Engineer: Which surface does the binder cover? The target is a MalT-like TPR region domain-containing protein from Streptosporangiaceae, possibly just one domain of it.

Target sequence: MLTAQQDFFEAETLLQDCLKVCNERGELWLRSYARWILSIVQLNTNRTEDAVVSAREALRIKRHFHDVPGVLLVLETIARLSVAEGRVEQAAYLLGASEMNWKTFGLPQMGSPFLSQEYETSVKECVKVLGRERYRELHAEGAKLSLEDTIATALDEMELPEESPEG

Starting minibinder, our first parent sequence: EETEEEEKKLLEAYNKWFEYYFEFKKNNGDPDPEEKEELLEVFLEIMEPYFEDEDDDDDSKEFYKLVKGVFALFLDLLLQ

Modelled complex:
């Protein structure tokens, strides 16, 4: 578990070495995991803007590889980052889509206690800001998205409908 | 073209590891240290063809070490 500050710095050293070698080799698959884990380290060391950049890069690569469990994990990290940025409507939307897609595998957050707790923290923060009814509405709308549209939304390649597309 | 074939092999190998991992977690959740090491070893066995290099040079050995290190971090994150 990446919980102590020393553990974050050791992990970050390995991740940065990995990214350098992956960049030199043109290797993308390992890079996507390094970028995603780095985003978690950056978020937990108050580097939210850097974390957003890292998570989005990981998501783009995982989309390319069709790494669906990996995509869902990164989407939930982006949802947490969205909450940190004050974008709670986006976060609720992404959490709804992610929950729907995990049903294919039957093991949300790959059974990770840490990642499940991060997911629940994001849910609690969204409900706190939006209220339960508004959260459920956005979550339900997110659950209707295709995975492709969910990824585009998370990357700001597709605009999130304000409150409701029906208006 | 060769890159597209390598990506297909990678996807097939990774999906196989995910199936192994999901079945492992569903059968009984929290691995002990030996079981965690087994998950890492199974990953490395499955993924070996992807990061196997024609040349057994120092750059290939460094890359393999980074694959193992980053995936060990991934498993730490998943299992904690």

Analyst: A largely hydrophobic face of helices and loops. Binder helix 1 runs past target W29, F65, P69 and M110, while helix 3 lies along target L14, V21, L30, Y33 and W36. All structures and outcomes here are model predictions, with nothing measured experimentally.

Engineer: Binder D59, in helix 3, only grazes target R25. Is D59→H predicted to be a poorer binder than the parent sequence?

Analyst: No, an equivalent one. Histidine also just brushes R25, so little seems to depend on this side chain. The parent sequence stays.

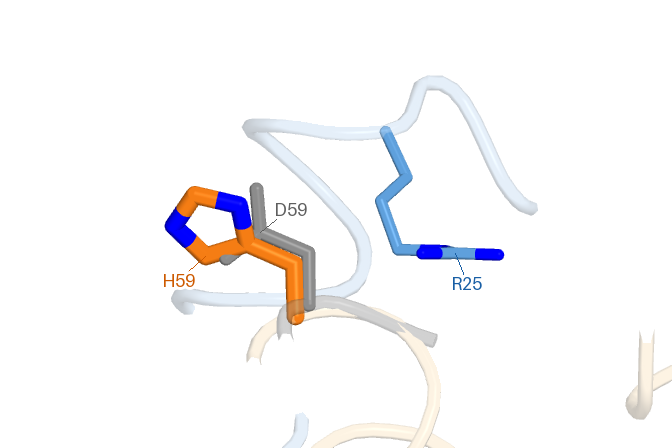
D59→H beside target R25, with the old side chain gray, the new one orange and target residues blue. Dashes in these pictures mark polar contacts in a single prediction; only those that persist from model to model count as bonds in the text.

Engineer: Take L10→F/V70→Y/Q80→Y. L10 rests on target W29, V70 on target C18, L30 and Y33, and the terminal Q80 on target M1. Does this hurt or help predicted binding?

Analyst: It hurts, so we drop it. F10 keeps W29, Y70 trades C18 for I37, and Y80 makes a backbone hydrogen bond with target F114. The binder's hydrogen bonds to target H64 and Y33 disappear. Extra bulk may disturb the fit, though no single mutation can be blamed.

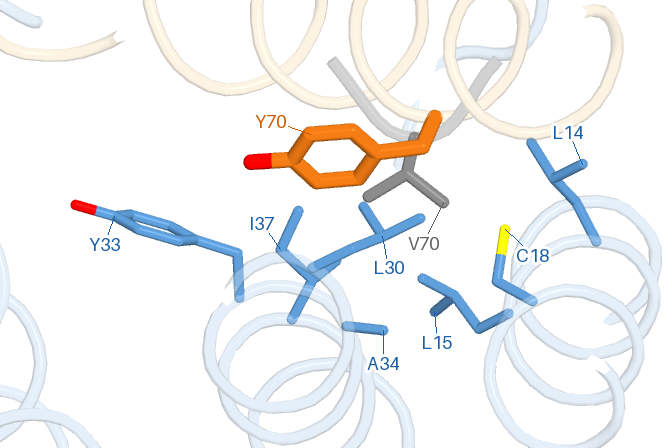
V70→Y among target C18, L30, Y33 and I37.

Engineer: Y21 and K25 in helix 1 hydrogen-bond to the target backbone at M110 and G111, respectively. F74 in helix 3 contacts target Y33, W36 and M110. Should I expect Y21→W/K25→N/F74→V to boost binding?

Analyst: No, expect a decline. W21 keeps its bond, but the shorter N25 hardly reaches the target loop, and V74 touches W36 and I37 while losing Y33 and M110. Either shortening could be responsible. We keep the parent sequence.

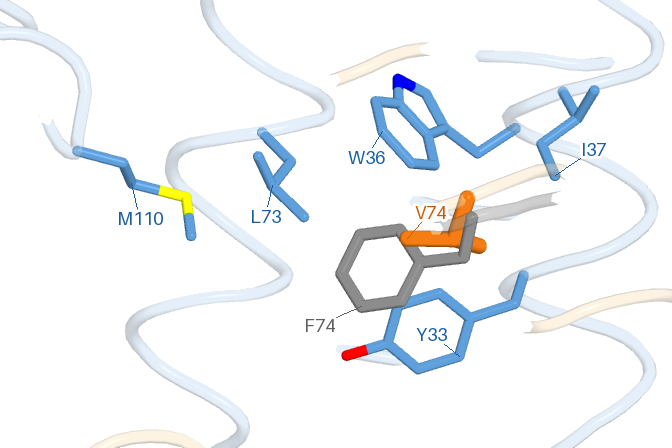
F74→V near target Y33, W36, I37 and M110.

Engineer: D53 in helix 2 skims target R25, V67 sits on target L30, and binder L73 meets target A11, L14 and L15. Does D53→N/V67→I/L73→V show enhanced affinity in the model?

Analyst: No, predicted affinity is comparable, and it isn't adopted. N53 has no lasting contact, I67 keeps L30, and V73 shifts to target I37. Binder V70 picks up L14 and L15, perhaps compensating.

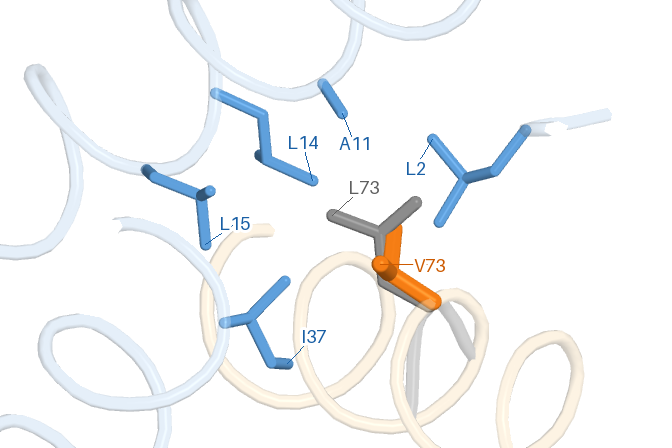
L73→V with target A11, L14, L15 and I37.

Engineer: Y14 touches target W29, Y33 and D67, hydrogen-bonding to Y33. F22 covers target P69, F105, L107 and M110. L78 touches M110 and bonds through its backbone to target S112. Is Y14→F/F22→Y/L78→M a poorer binder?

Analyst: No, it is predicted to be equivalent, so nothing changes. F14 lacks the hydrogen-bonding hydroxyl, and Y22 keeps only F105 and L107. M78 reaches target W36, F114 and L115, which may offset those losses.

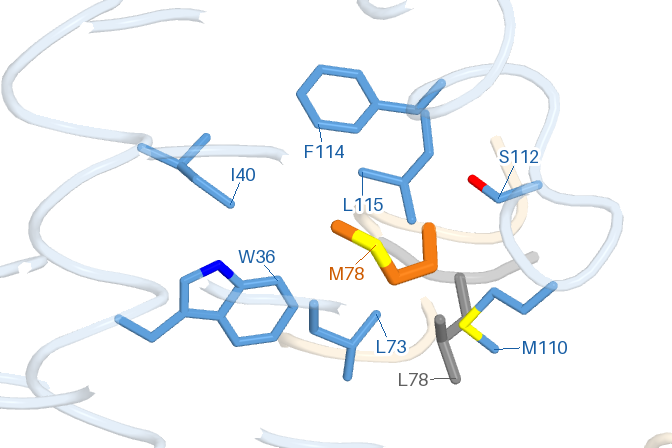
L78→M with target W36, M110, S112, F114 and L115.

Engineer: Does F74→L alone, replacing the ring against target Y33, W36 and M110, hurt or help?

Analyst: It hurts predicted binding and is set aside. Leucine keeps Y33 and W36 but loses M110, and binder Y14 loses its bond to Y33. A flat aromatic ring probably fills this site better than a branched aliphatic chain.

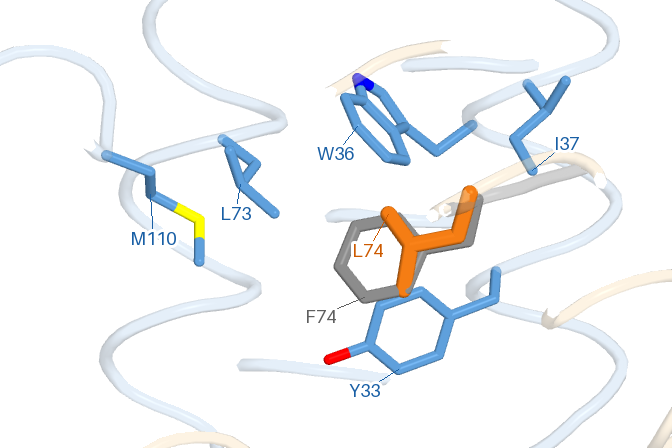
F74→L beside target Y33, W36 and M110.

Engineer: Should I expect a boost from D59→Q/L73→R/F74→W? Those replace the faint touch on target R25, the leucine on target A11, L14 and L15, and that same ring.

Analyst: No, a decline is expected, so the parent sequence stands. Q59 remains marginal and W74 keeps the ring's partners, but R73 scarcely meets A11 and L14, and binder L77 loses target W36. A charge on a hydrophobic patch, or an oversized ring, could explain it.

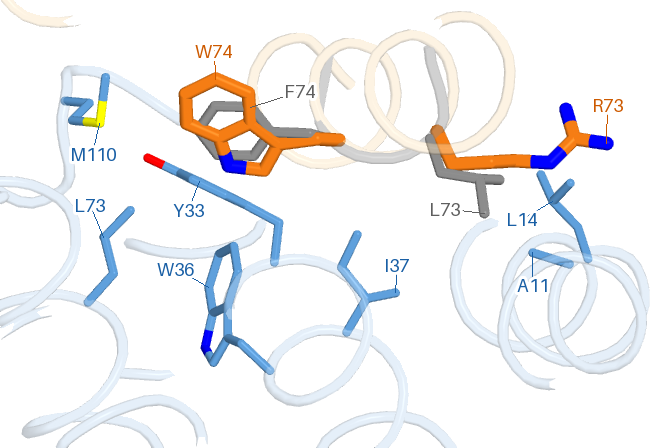
F74→W and L73→R with target A11, L14, Y33, W36 and M110.

Engineer: In helix 1, L11 brushes target F65 and H66, F18 lies on target P69 and M110, and F22 shares those plus F105 and L107. Does L11→F/F18→I/F22→K enhance affinity?

Analyst: No, computed affinity is comparable, and we pass over it. F11 reaches target W29 and D67, I18 contacts F105 and M110, and K22 lies against F105 and bonds to its backbone. Gains and losses may cancel.

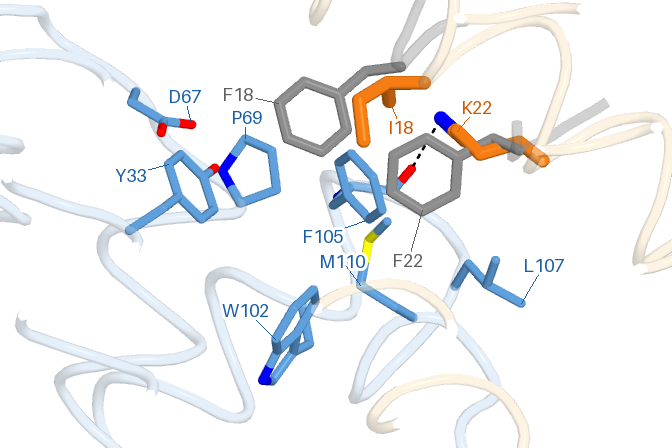
F22→K and F18→I near target P69, F105, L107 and M110.

Engineer: Is F22→V by itself, shrinking the side chain on target P69, F105, L107 and M110, a poorer binder?

Analyst: No, it is modelled as equivalent, leaving the parent sequence in place. Valine retains only L107, but binder F18 takes up F105. With tyrosine and lysine also tolerated in combinations, this position seems permissive.

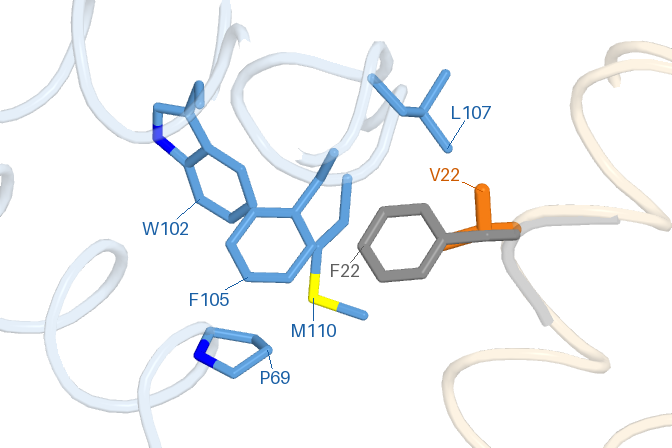
F22→V with target P69, F105, L107 and M110.

Engineer: E7, early in helix 1, hydrogen-bonds to target H64 and leans on F65. Does E7→S hurt or help?

Analyst: It helps predicted binding, and this mutant becomes the parent sequence. Serine keeps F65 and hydrogen-bonds to target E27 and the backbone of L28 and W29. Binder E4 takes over H64, and binder E6 forms a salt bridge with target R25. A small, uncharged hydroxyl probably nestles against this acidic loop more easily than glutamate.

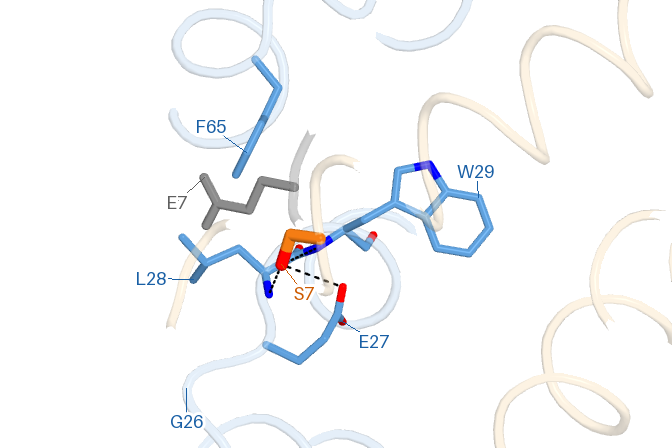
E7→S near target E27, L28, W29 and F65, with the old binder laid onto the new pose.

Engineer: L78, at the end of helix 3, now rests on target M110 and S112, with a backbone bond to S112. Should I expect L78→Q to boost binding?

Analyst: No, expect a decline, so leucine stays. Glutamine keeps the bond but moves to target W36 and L115, and binder L77 loses target F114. Methionine reached similar partners without a net penalty, suggesting that the polar amide suits these greasy surroundings poorly.

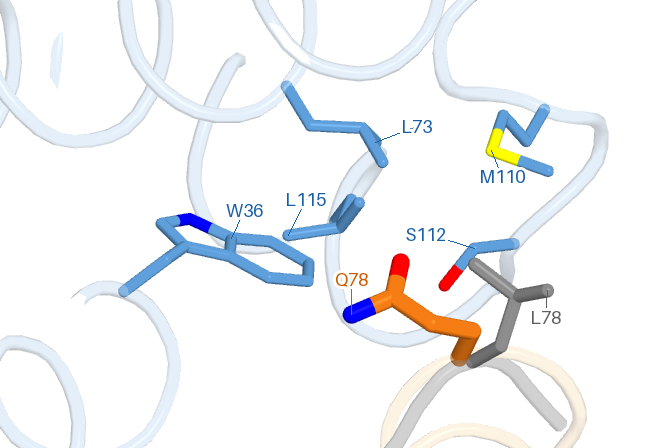
L78→Q among target W36, M110, S112 and L115.

Engineer: L11 now lies against target W29, F65 and D67. Does L11→F alone enhance affinity?

Analyst: No, the prediction is comparable, and it isn't kept. The ring meets the same residues, while binder S7 loses its bond to the W29 backbone. The added bulk apparently buys little here.

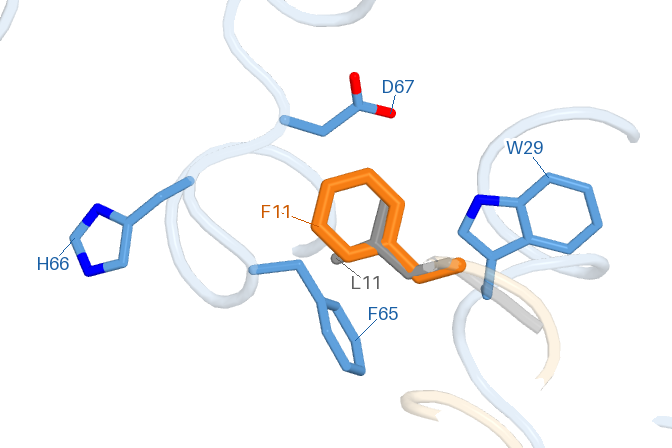
L11→F with target W29, F65 and D67.

Engineer: E6 pairs with target R25, S7 bonds to the target's E27 loop, and F63 in helix 3 covers target V21, R25, E27 and L30. Is E6→N/S7→L/F63→D a poorer binder?

Analyst: Yes, far poorer by prediction, and we discard it. N6 loses steady contact, L7 keeps only target F65, and binder E4 leaves target H64. D63 forms a salt bridge with R25 but gives up the ring's packing. Losing both the polar network and that hydrophobic cover is the likely cost, though their shares are unknown.

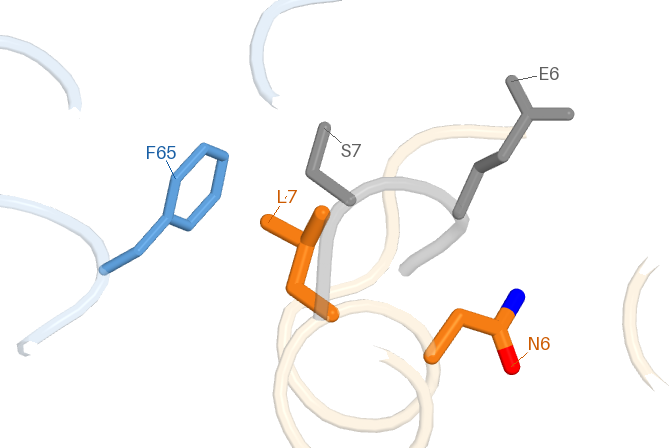
S7→L and E6→N with target F65, the old binder laid onto the new pose.

Engineer: E4 bonds to target H64, S7 to the target's E27 loop, and Y21 both packs against target M110 and bonds to its backbone. Does E4→S/S7→E/Y21→R hurt or help?

Analyst: It greatly hurts predicted binding, so the parent sequence holds. Neither S4 nor E7 keeps a stable contact, and binder E6 loses target R25. R21 retains the bond without the packing. The start of helix 1 seems to lose its grip, consistent with a preference for serine at 7, though the other mutations may contribute.

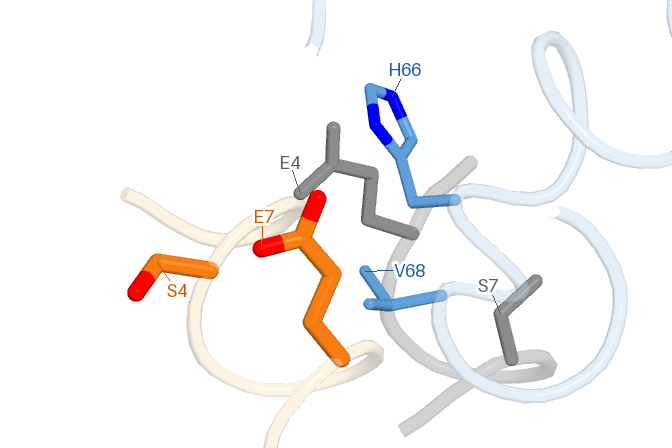
S7→E and E4→S with target H66 and V68, the old binder laid onto the new pose.

Engineer: F18 contacts target P69 and M110, L66 target D17, C18 and V21, and binder L73 now target A11, L15 and I37. Should I expect F18→M/L66→I/L73→V to boost binding?

Analyst: No, expect no change, in binding or in the parent sequence. M18 keeps both partners, I66 keeps C18 and V21, and V73 meets target L2, L14 and I37. These sites seem to accept hydrophobic side chains of varied shape.

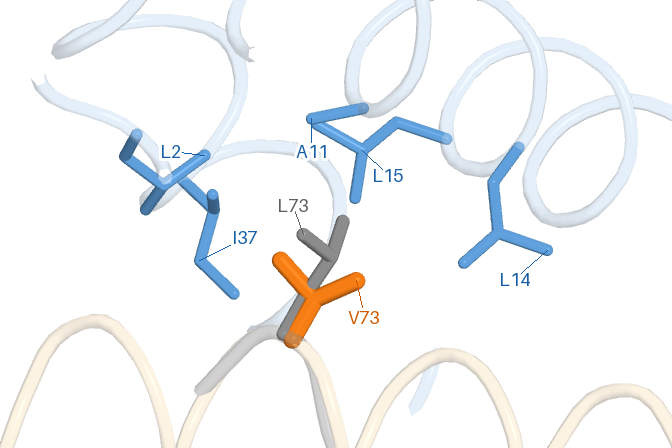
L73→V with target L2, A11, L14, L15 and I37.

Engineer: E54 in helix 2 forms a salt bridge with target R25. Does E54→K enhance affinity?

Analyst: No, modelled affinity is comparable, so glutamate stays. Lysine makes no lasting contact. The bridge seems dispensable, perhaps because binder E6 also pairs with R25.

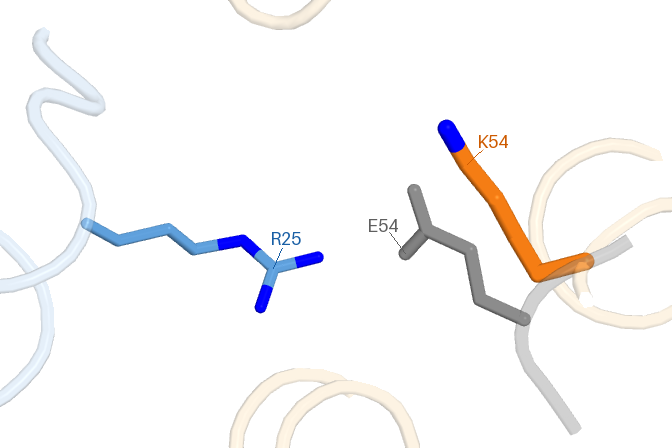
E54→K beside target R25.

Engineer: L11 touches target W29, F65 and D67, Y14 rests on target W29 and Y33, and Q80 on target F114. Is L11→F/Y14→Q/Q80→N a poorer binder?

Analyst: No, it is predicted to bind better and becomes the parent sequence. F11 adds target I61, Q14 hydrogen-bonds to W29, Y33 and D67, and N80 only skims target P113 and F114. Glutamine's amide can both donate and accept hydrogen bonds, making it a plausible contributor. L11→F alone was neutral, but Y14→Q never appears alone, so the credit belongs to the combination.

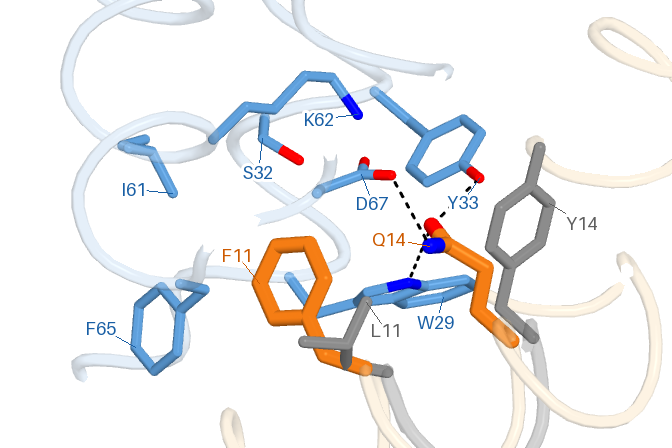
L11→F and Y14→Q among target W29, Y33, I61, F65 and D67.

Engineer: Which design comes out best overall?

Analyst: That last mutant, carrying E7→S/L11→F/Y14→Q/Q80→N. It is predicted to bind better than the start, with a confidently modelled interface.

Final sequence: EETEEESKKLFEAQNKWFEYYFEFKKNNGDPDPEEKEELLEVFLEIMEPYFEDEDDDDDSKEFYKLVKGVFALFLDLLLN

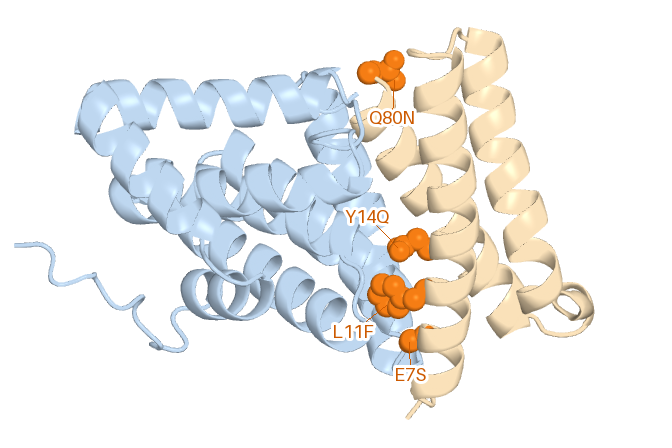
The final complex, with the target pale blue, the binder pale orange and side chains that differ from the start as orange spheres.

Engineer: So what does this target want from a binder?

Analyst: The predictions favor a polar grip from helix 1 and hydrophobic packing from helix 3. In helix 1, that means a small serine at 7 against the target's E27 loop, with E4 and E6 reaching target H64 and R25. F11 with Q14 suits the patch around target W29, Y33 and D67, while Y21 and K25 hold the backbone of the target's M110 loop.

In helix 3, they favor phenylalanine at 74 against target Y33 and W36, and nonpolar side chains at 63, 66, 67, 70, 73, 77 and 78, though most of these were never varied alone. Binder positions 18, 22, 54 and 59 look tolerant.

Avoid glutamate at 7, leucine at 74 and glutamine at 78. Leucine at 7, charges at 63 or 73, tyrosine at 70 and a shortened 25 are also suspect, but only on the evidence of combined mutations.